Side-chain substitutions in a minibinder against dehydroascorbate reductase

The target is glutathione-dependent dehydroascorbate reductase from flowering plants (Mesangiospermae), possibly one domain of the full protein: MAFHCSSPDLIKTMAAVKLYGFWPSPYSHRIIWALKLKGVEYEYIEEDLSNKSESLLKYNPVHKKTPVLVHGDKPIAESLVILEYIEETWPENPLLPKDPYERAMARFWIQYGVDTAAALGAFYHGRGEELEKAATELLESLKILEEQGLGDKKFFGGESMNLVDISYGALGSLLAAVEEVKGVKVLEPSTLPRLHAWARNLDELPVVKESMPAYDKLLAFVTGSMNRLAKN

The starting design is a 79-residue minibinder: SLEELRERYFALPEEDRRIVFEELSTVLENLYRFYRRRGLTEEGIRELRAQGERVFSELLNIAAEGNAGDLAEINSLFQ

Folding the sequences together gives this model.
Amino acid sequence: MAFHCSSPDLIKTMAAVKLYGFWPSPYSHRIIWALKLKGVEYEYIEEDLSNKSESLLKYNPVHKKTPVLVHGDKPIAESLVILEYIEETWPENPLLPKDPYERAMARFWIQYGVDTAAALGAFYHGRGEELEKAATELLESLKILEEQGLGDKKFFGGESMNLVDISYGALGSLLAAVEEVKGVKVLEPSTLPRLHAWARNLDELPVVKESMPAYDKLLAFVTGSMNRLAKN
Amino acid sequence: SLEELRERYFALPEEDRRIVFEELSTVLENLYRFYRRRGLTEEGIRELRAQGERVFSELLNIAAEGNAGDLAEINSLFQ
């Protein structure tokens, strides 16, 4: 009864994890980072969002979007749902605190990030006066996150990243690229010193460096997207 | 005008209309969430409408150029 499974059973289990993703998407990066931190091997499948695969459409028929995690032929969609699934399915190397209060607070700040994403979306699409208003609202949202969420910690997870840090990945190099293209900065040392330091520390983590696209590639993607919107 | 945008929309092939509608809906949901948090004041509603119409026009232009397939890539930040 306490006999170890054979190598073929372990290999079959490991090969059953597939991630359908899109390379510049912060929502795909969340899953990549979580899987890597858990030491879970997976097959990454890059999607062309202009010509989505039959597999993606089958596995996420509701939203037809990445990321989708397929584990043993069972699909899980929605990045925050996938993160909870990963934490529950592979409990070793936990990405949420053991203390019940700290775990509840981590989940609170992950949920807070949903509203921050709405402000980020308004910033991404905003122009002129609307852009300045969106930038102001994003700044106000991030000040609360810095003061009440991050505090004096290096990471939301303390000395290392946890699921809260993972959920805020878009504030790293993607936000920096959008700021550069828009010519409007929100995450600055003068106004958000601790969150700015956090974003730089996050970018230097090995798991982030080995999985993120080169900044020049990300900047070209954002520039191209903005040019197509502005041109038309 | 919104009437002009609707005319441009219905001039598109059916497949392109579906794509434009899906991507516009995604952007509008995120914009609505942003403005809803602010209490949906009269000013906020006017801003939501103006920004929504601008985005609609931009998506229609891309689709009219035969590039409706690119819309999901352009809006990937809002997945």
């Amino acid at each position: 009864m306490a006999f170890h499974c054979s190598s073929p059973d372990l290999i079959k289990t490991m090969a059953a994890v597939k991630l359908y993703g899109f390379w510049p998407s912060p929502y795909s990066h969340r899953i990549i980072w979580a899987l890597k931190l858990k030491g879970v091997e997976y097959e990454y499948i890059e999607e062309d969002l202009s010509n989505k695969s039959e597999s993606l459409l089958k596995y996420n028929p509701v939203h037809k979007k990445t990321p989708v995690l397929v584990h043993g032929d069972k699909p899980i969609a929605e990045s925050l749902v996938i993160l909870e699934y990963i934490e529950e399915t592979w409990p070793e190397n936990p990405l949420l605190p053991k203390d019940p209060y700290e775990r509840a607070m981590a989940r609170f700040w992950i949920q807070y990030g949903v509203d921050t994403a709405a402000a980020l979306g308004a910033f991404y699409h905003g122009r002129g006066e609307e852009l300045e208003k969106a930038a102001t609202e994003l700044l106000e949202s991030l000040k609360i996150l810095e003061e009440q969420g991050l505090g004096d910690k290096k990471f939301f997870g303390g000395e290392s990243m946890n699921l809260v840090d993972i959920s805020y990945g878009a504030l790293g190099s993607l936000l920096a690229a959008v700021e550069e293209v828009k010519g409007v900065k929100v995450l600055e040392p003068s106004t958000l010193p601790r969150l700015h330091a956090w974003a730089r520390n996050l970018d230097e983590l090995p798991v982030v460096k080995e999985s993120m696209p080169a900044y020049d590639k990300l900047l070209a993607f954002v520039t191209g997207s903005m040019n197509r919107l502005a041109k038309n | 005008s919104l009437e002009e945008l609707r005319e441009r929309y219905f001039a598109l092939p059916e497949e392109d209309r579906r794509i434009v509608f899906e991507e516009l809906s995604t952007v509008l949901e995120n914009l609505y969430r942003f403005y809803r948090r602010r209490g949906l004041t009269e000013e906020g509603i006017r801003e939501l409408r103006a920004q929504g119409e601008r985005v609609f026009s931009e998506l229609l232009n891309i689709a009219a150029e035969g590039n409706a397939g690119d819309l999901a890539e352009i809006n990937s930040l809002f997945q």

The target's site includes an alanine-rich helical face around Ala118 and Ala122, bordered by charged residues, and a nonpolar region around Phe22, Tyr124, Leu174 and Phe221. Nothing here comes from an assay: all structures and effects on binding are computed. Each variant is made from the current lead, initially the starting design, and compared with it.

1. What does Arg33→Lys do in the binder's second helix? Result: predicted binding is about the same, and the current lead stays. Arginine rests against target Ala118. Lysine keeps the positive charge and a long aliphatic stem, which may suffice, although its contacts cannot be placed reliably.

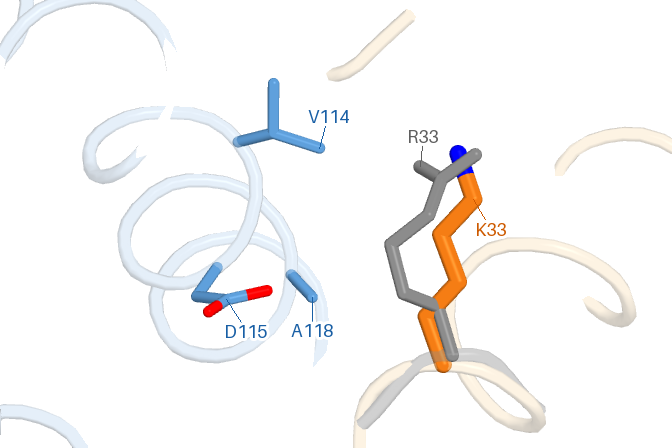
Arg33→Lys beside target Val114, Asp115 and Ala118, with the old side chain gray, the new one orange and target residues blue. Each close-up shows one of several predicted models, with close polar atoms joined by dashes; the text counts only contacts that most of the models share.

2. How does Arg54→Asp fare in the third helix? Result: a predicted loss. Arginine hydrogen-bonds to the backbone of target His125 and forms a salt bridge with Glu130, despite lying against the target's positive Arg127. The variant's placement is uncertain, but aspartate probably gives up both bonds and may repel Glu130.

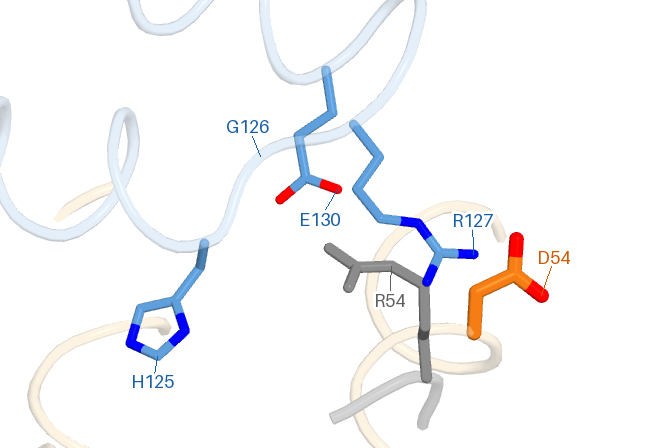
Arg54→Asp with target His125, Gly126, Arg127 and Glu130.

3. What about Gln51→Tyr, a turn earlier in that helix? Result: the substitution brings a predicted loss. Glutamine lies against target Glu130. Tyrosine introduces a rigid ring tipped with a hydroxyl, but with no dependable model of the new complex, the contacts do not explain the outcome.

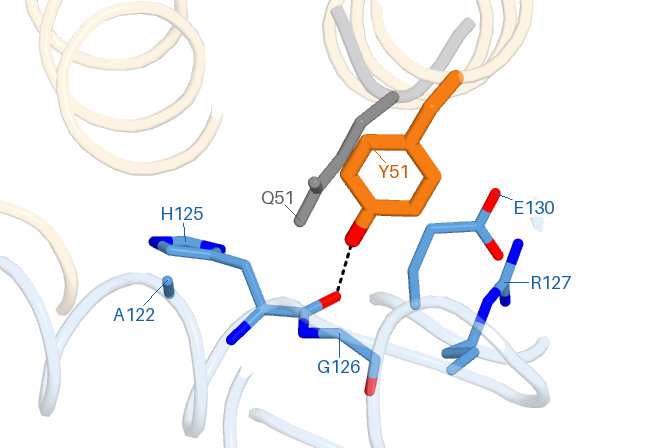
Gln51→Tyr near target Ala122, His125, Gly126, Arg127 and Glu130.

4. What follows from Phe34→Arg in the second helix? Result: a loss is predicted. Phenylalanine covers target Ala118, Ala119, Ala122 and Ala134 and reaches Glu137. Where arginine would settle is unclear, but burying a charge among those methyl groups is probably costly.

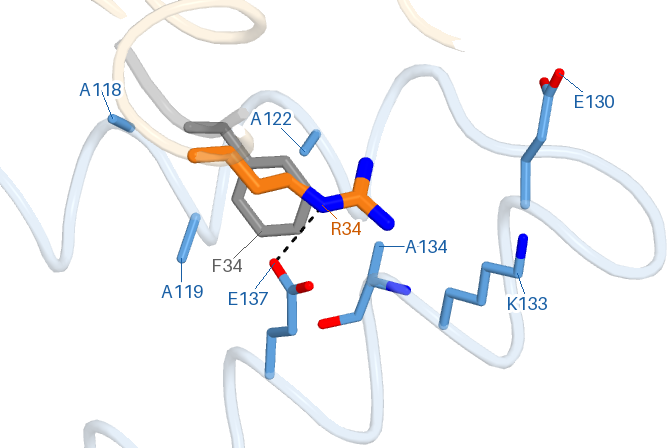
Phe34→Arg among target Ala118, Ala119, Ala122, Ala134 and Glu137.

5. Does Arg33→Asn make a difference in the same helix? Result: yes, a predicted loss. The new contacts are unresolved. Since lysine is tolerated, asparagine may be too short to keep arginine's contact with target Ala118, or the positive charge may matter.

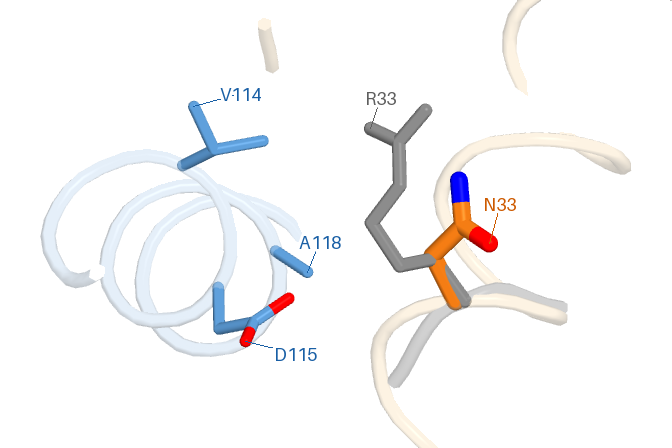
Arg33→Asn, overlaid on the current lead's pose, with target Val114, Asp115 and Ala118.

6. What happens with Phe78→Gln in the binder's terminal loop? Result: this variant shows a predicted loss. The ring sits against target Gly121 and Tyr124. Glycine leaves an open surface that a flat ring can cover, and polar glutamine, whose position is uncertain, probably covers it less well.

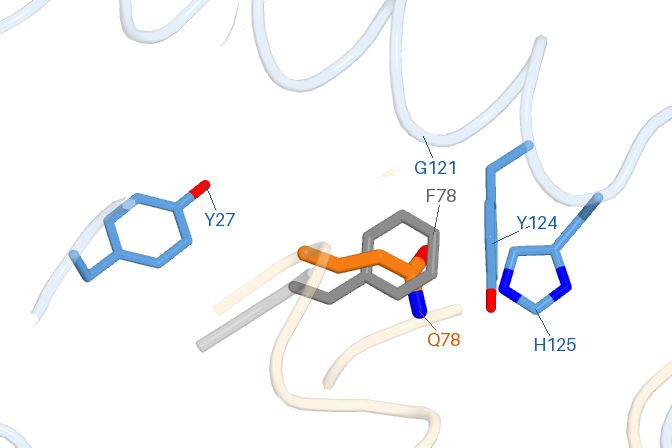
Phe78→Gln beside target Tyr27, Gly121, Tyr124 and His125.

7. How does the second helix take Phe34→Leu? Result: with a predicted loss. Leucine is nonpolar but smaller than the ring that spans the target's alanine patch. No reliable arrangement emerges, yet this outcome and arginine's together suggest that the position needs breadth as well as hydrophobicity.

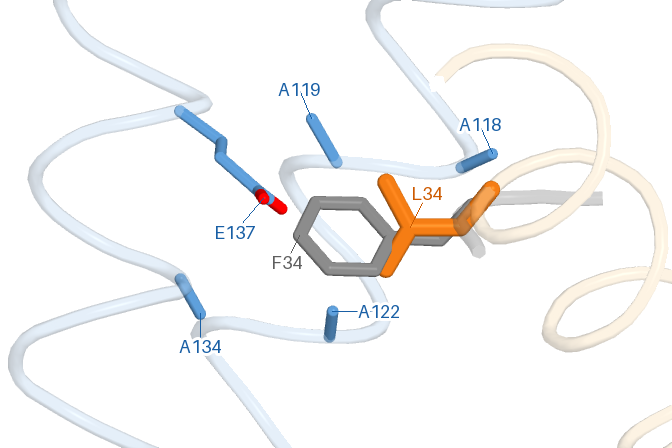
Phe34→Leu with target Ala118, Ala119, Ala122, Ala134 and Glu137.

8. What is the effect of Ile74→Asp in the fourth helix? Result: a predicted loss. Isoleucine nestles against target Ser225, Arg228 and Leu229, while its backbone hydrogen-bonds to target Tyr124. Aspartate's contacts are unknown, but stripping water from its charge may cost more than pairing with Arg228 could repay.

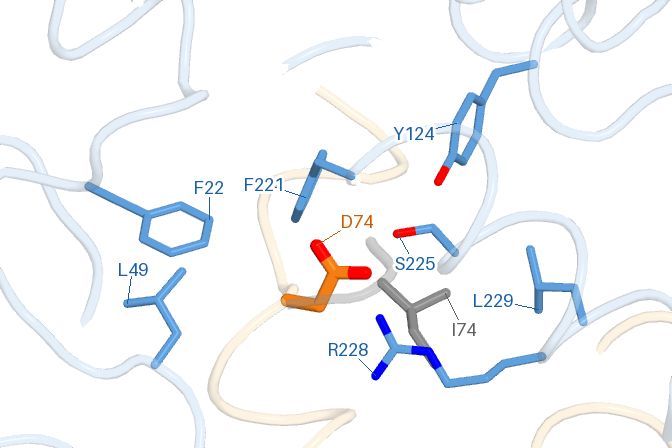
Ile74→Asp, overlaid on the current lead's pose, near target Tyr124, Ser225, Arg228 and Leu229.

9. And the opposite charge, Ile74→Arg? Result: this too is a predicted loss. The complex cannot be modelled with confidence. Arginine would put a long, positive side chain near target Arg228 where compact isoleucine sits, so both crowding and repulsion are plausible.

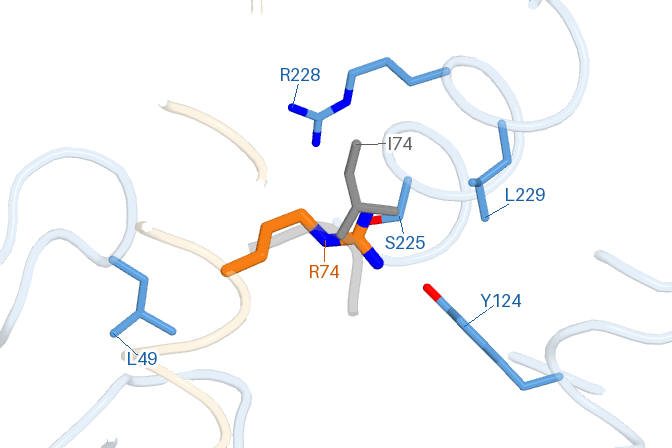
Ile74→Arg, overlaid on the current lead's pose, with target Leu49, Tyr124, Ser225, Arg228 and Leu229.

10. What does Leu77→Lys do in the terminal loop? Result: it produces a predicted loss. Leucine makes a hydrophobic contact with target Leu174. Lysine has no well-defined placement, and its charged tip presumably suits that neighbour poorly.

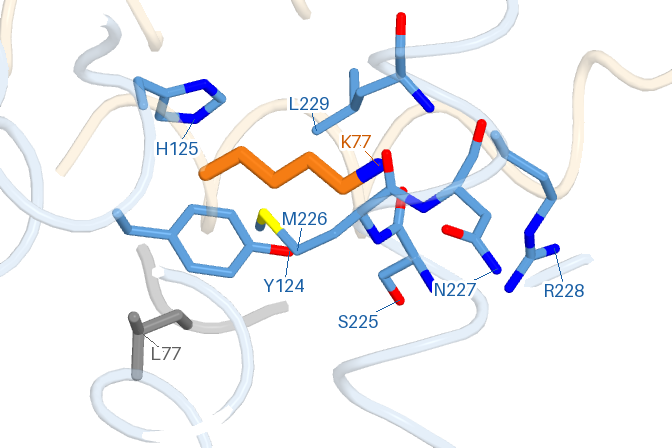
Leu77→Lys, overlaid on the current lead's pose, near target Tyr124, His125, Ser225 and Leu229.

11. How does Phe78→Asn, next door, compare? Result: the prediction is a loss. Asparagine probably cannot replace the ring's contact with target Gly121 and Tyr124. The new geometry is uncertain, but both amides point to a preference for a larger, nonpolar group.

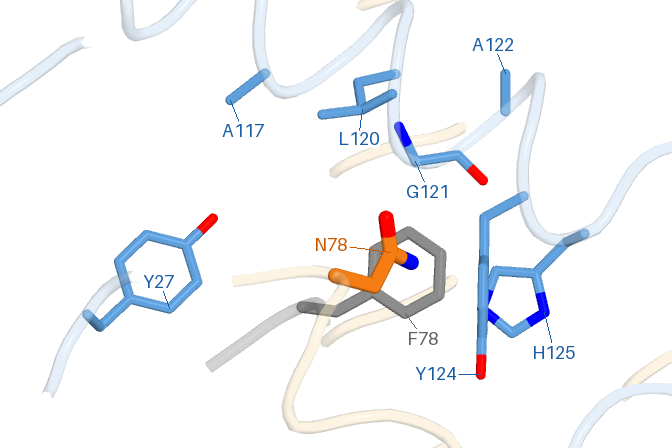
Phe78→Asn among target Tyr27, Gly121, Tyr124 and His125.

12. What comes of Ser76→His in the same loop? Result: a predicted loss. Serine touches target Phe22. Histidine's ring nitrogens need hydrogen-bond partners, which this largely nonpolar region may not supply, though there is no trustworthy structure to confirm that.

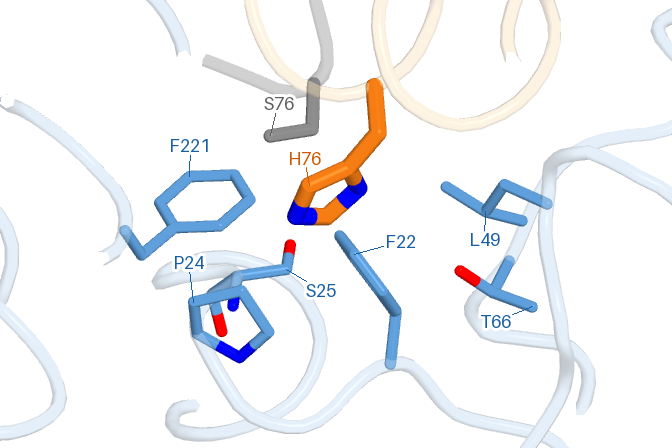
Ser76→His, overlaid on the current lead's pose, with target Phe22, Pro24, Leu49 and Phe221.

13. Does Glu65→Thr in the third helix change anything? Result: it leads to a predicted loss. Glutamate only grazes target Asn232, and threonine's position is unsettled, so the contacts offer no explanation.

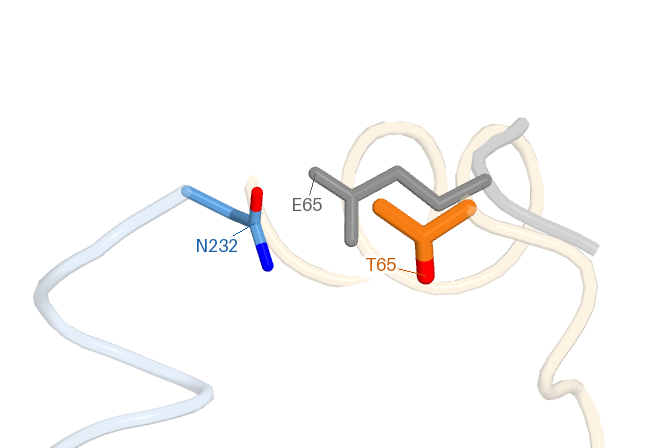
Glu65→Thr, overlaid on the current lead's pose, beside target Asn232.

14. What happens with Ser76→Phe in the terminal loop? Result: a large predicted gain, and this variant becomes the current lead. Where serine meets only target Phe22, phenylalanine also reaches Pro24, Tyr124, Leu174 and Phe221. Filling this hydrophobic pocket apparently outweighs the contact that binder Phe78 loses with target Tyr124. The contrast with histidine suggests that the ring needs to be nonpolar.

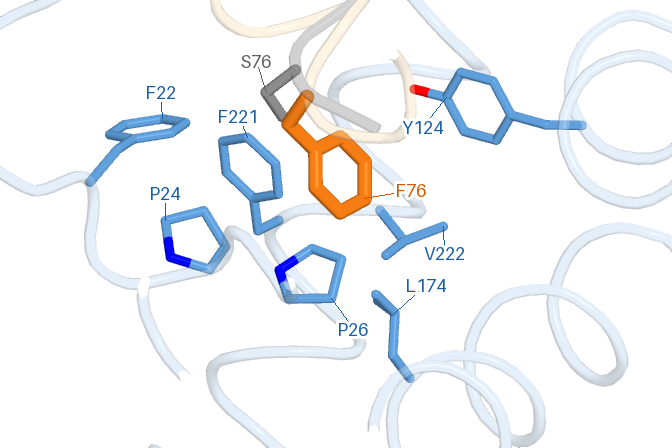
Ser76→Phe among target Phe22, Pro24, Pro26, Tyr124, Leu174 and Phe221.

15. With Phe76 carried forward, how does Ile74→Phe fare in the fourth helix? Result: the predicted loss is large. No convincing bound arrangement is found. The space isoleucine occupies beside target Ser225, Arg228 and Leu229 may be too tight for a ring, so hydrophobicity alone seems insufficient.

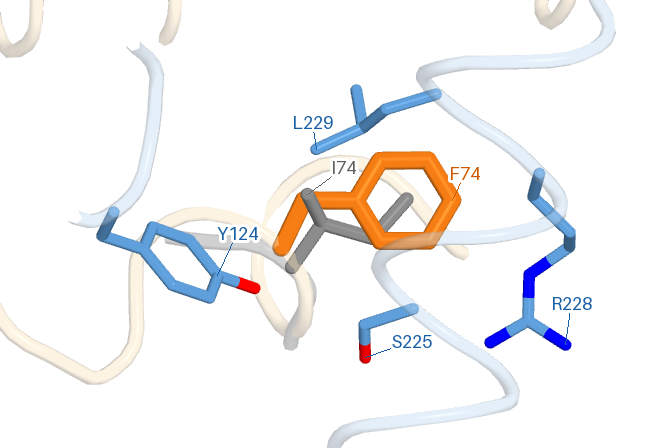
Ile74→Phe with target Tyr124, Ser225, Arg228 and Leu229.

16. What does Gln51→Phe do in the third helix? Result: a large predicted gain makes this the current lead, carrying Phe51 and Phe76. The ring keeps glutamine's contact with target Glu130 and adds Ala122, His125 and Gly126, probably burying more surface. Tyrosine's earlier loss may reflect a poorly accommodated hydroxyl, but that variant also lacks binder Phe76, so the comparison does not isolate the cause.

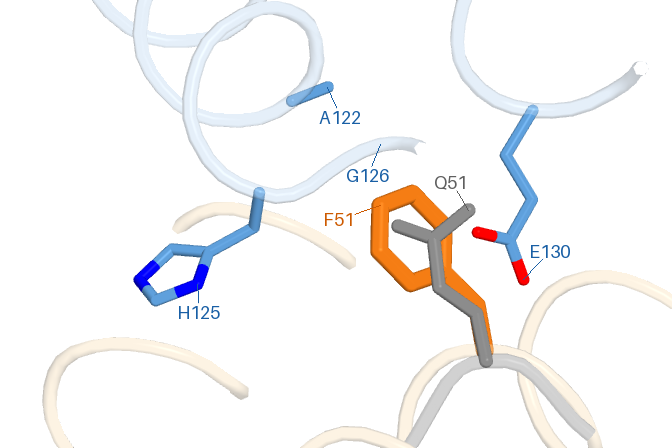
Gln51→Phe beside target Ala122, His125, Gly126 and Glu130.

17. What about Ile74→Asn in the fourth helix? Result: a predicted loss, so the current lead stays. Asparagine keeps the backbone bond to target Tyr124 and the contact with Leu229, and now hydrogen-bonds to Ser225 and Arg228. Meanwhile, binder Asp70 touches target Arg228 but loses its salt bridge to it. The new hydrogen bonds, which compete with water, may not repay that bridge and isoleucine's nonpolar fit.

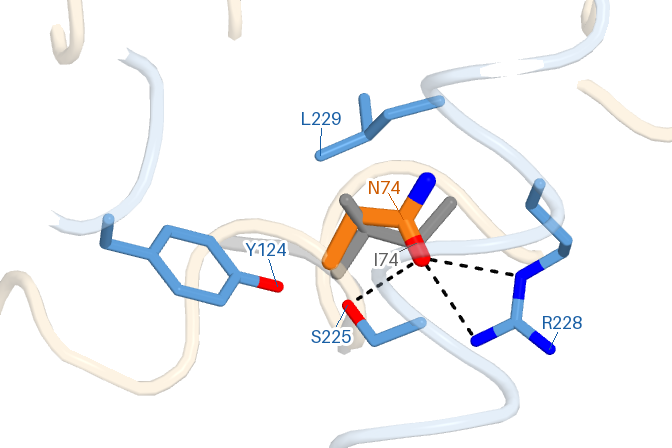
Ile74→Asn near target Tyr124, Ser225, Arg228 and Leu229.

The best design overall is variant 16, combining Ser76→Phe and Gln51→Phe for a large predicted gain over the start: SLEELRERYFALPEEDRRIVFEELSTVLENLYRFYRRRGLTEEGIRELRAFGERVFSELLNIAAEGNAGDLAEINFLFQ

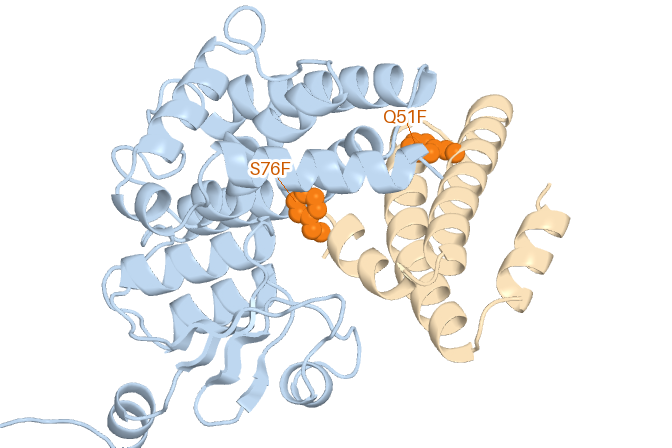
The final complex, with the target pale blue, the binder pale orange, and Gln51→Phe and Ser76→Phe as orange spheres.

What, then, does this target want from a binder? The predictions favor phenylalanine at binder position 76, in the pocket lined by target Phe22, Tyr124, Leu174 and Phe221, and at position 51, against target Ala122 and His125. They also favor keeping the binder's broad Phe34 over the alanine patch, Phe78 over target Gly121, nonpolar Leu77 against target Leu174, and compact, branched Ile74 beside target Leu229.

Around this core, the predictions favor long, positive side chains at binder positions 54 and 33, whose arginines pair with target Glu130 and Asp115 respectively in the final model. Binder Glu65 is preferred to threonine for unclear reasons. The choices they disfavor are short polar or acidic replacements for those arginines, polar or charged groups at the nonpolar positions, a smaller side chain at 34, and a bulky ring at 74.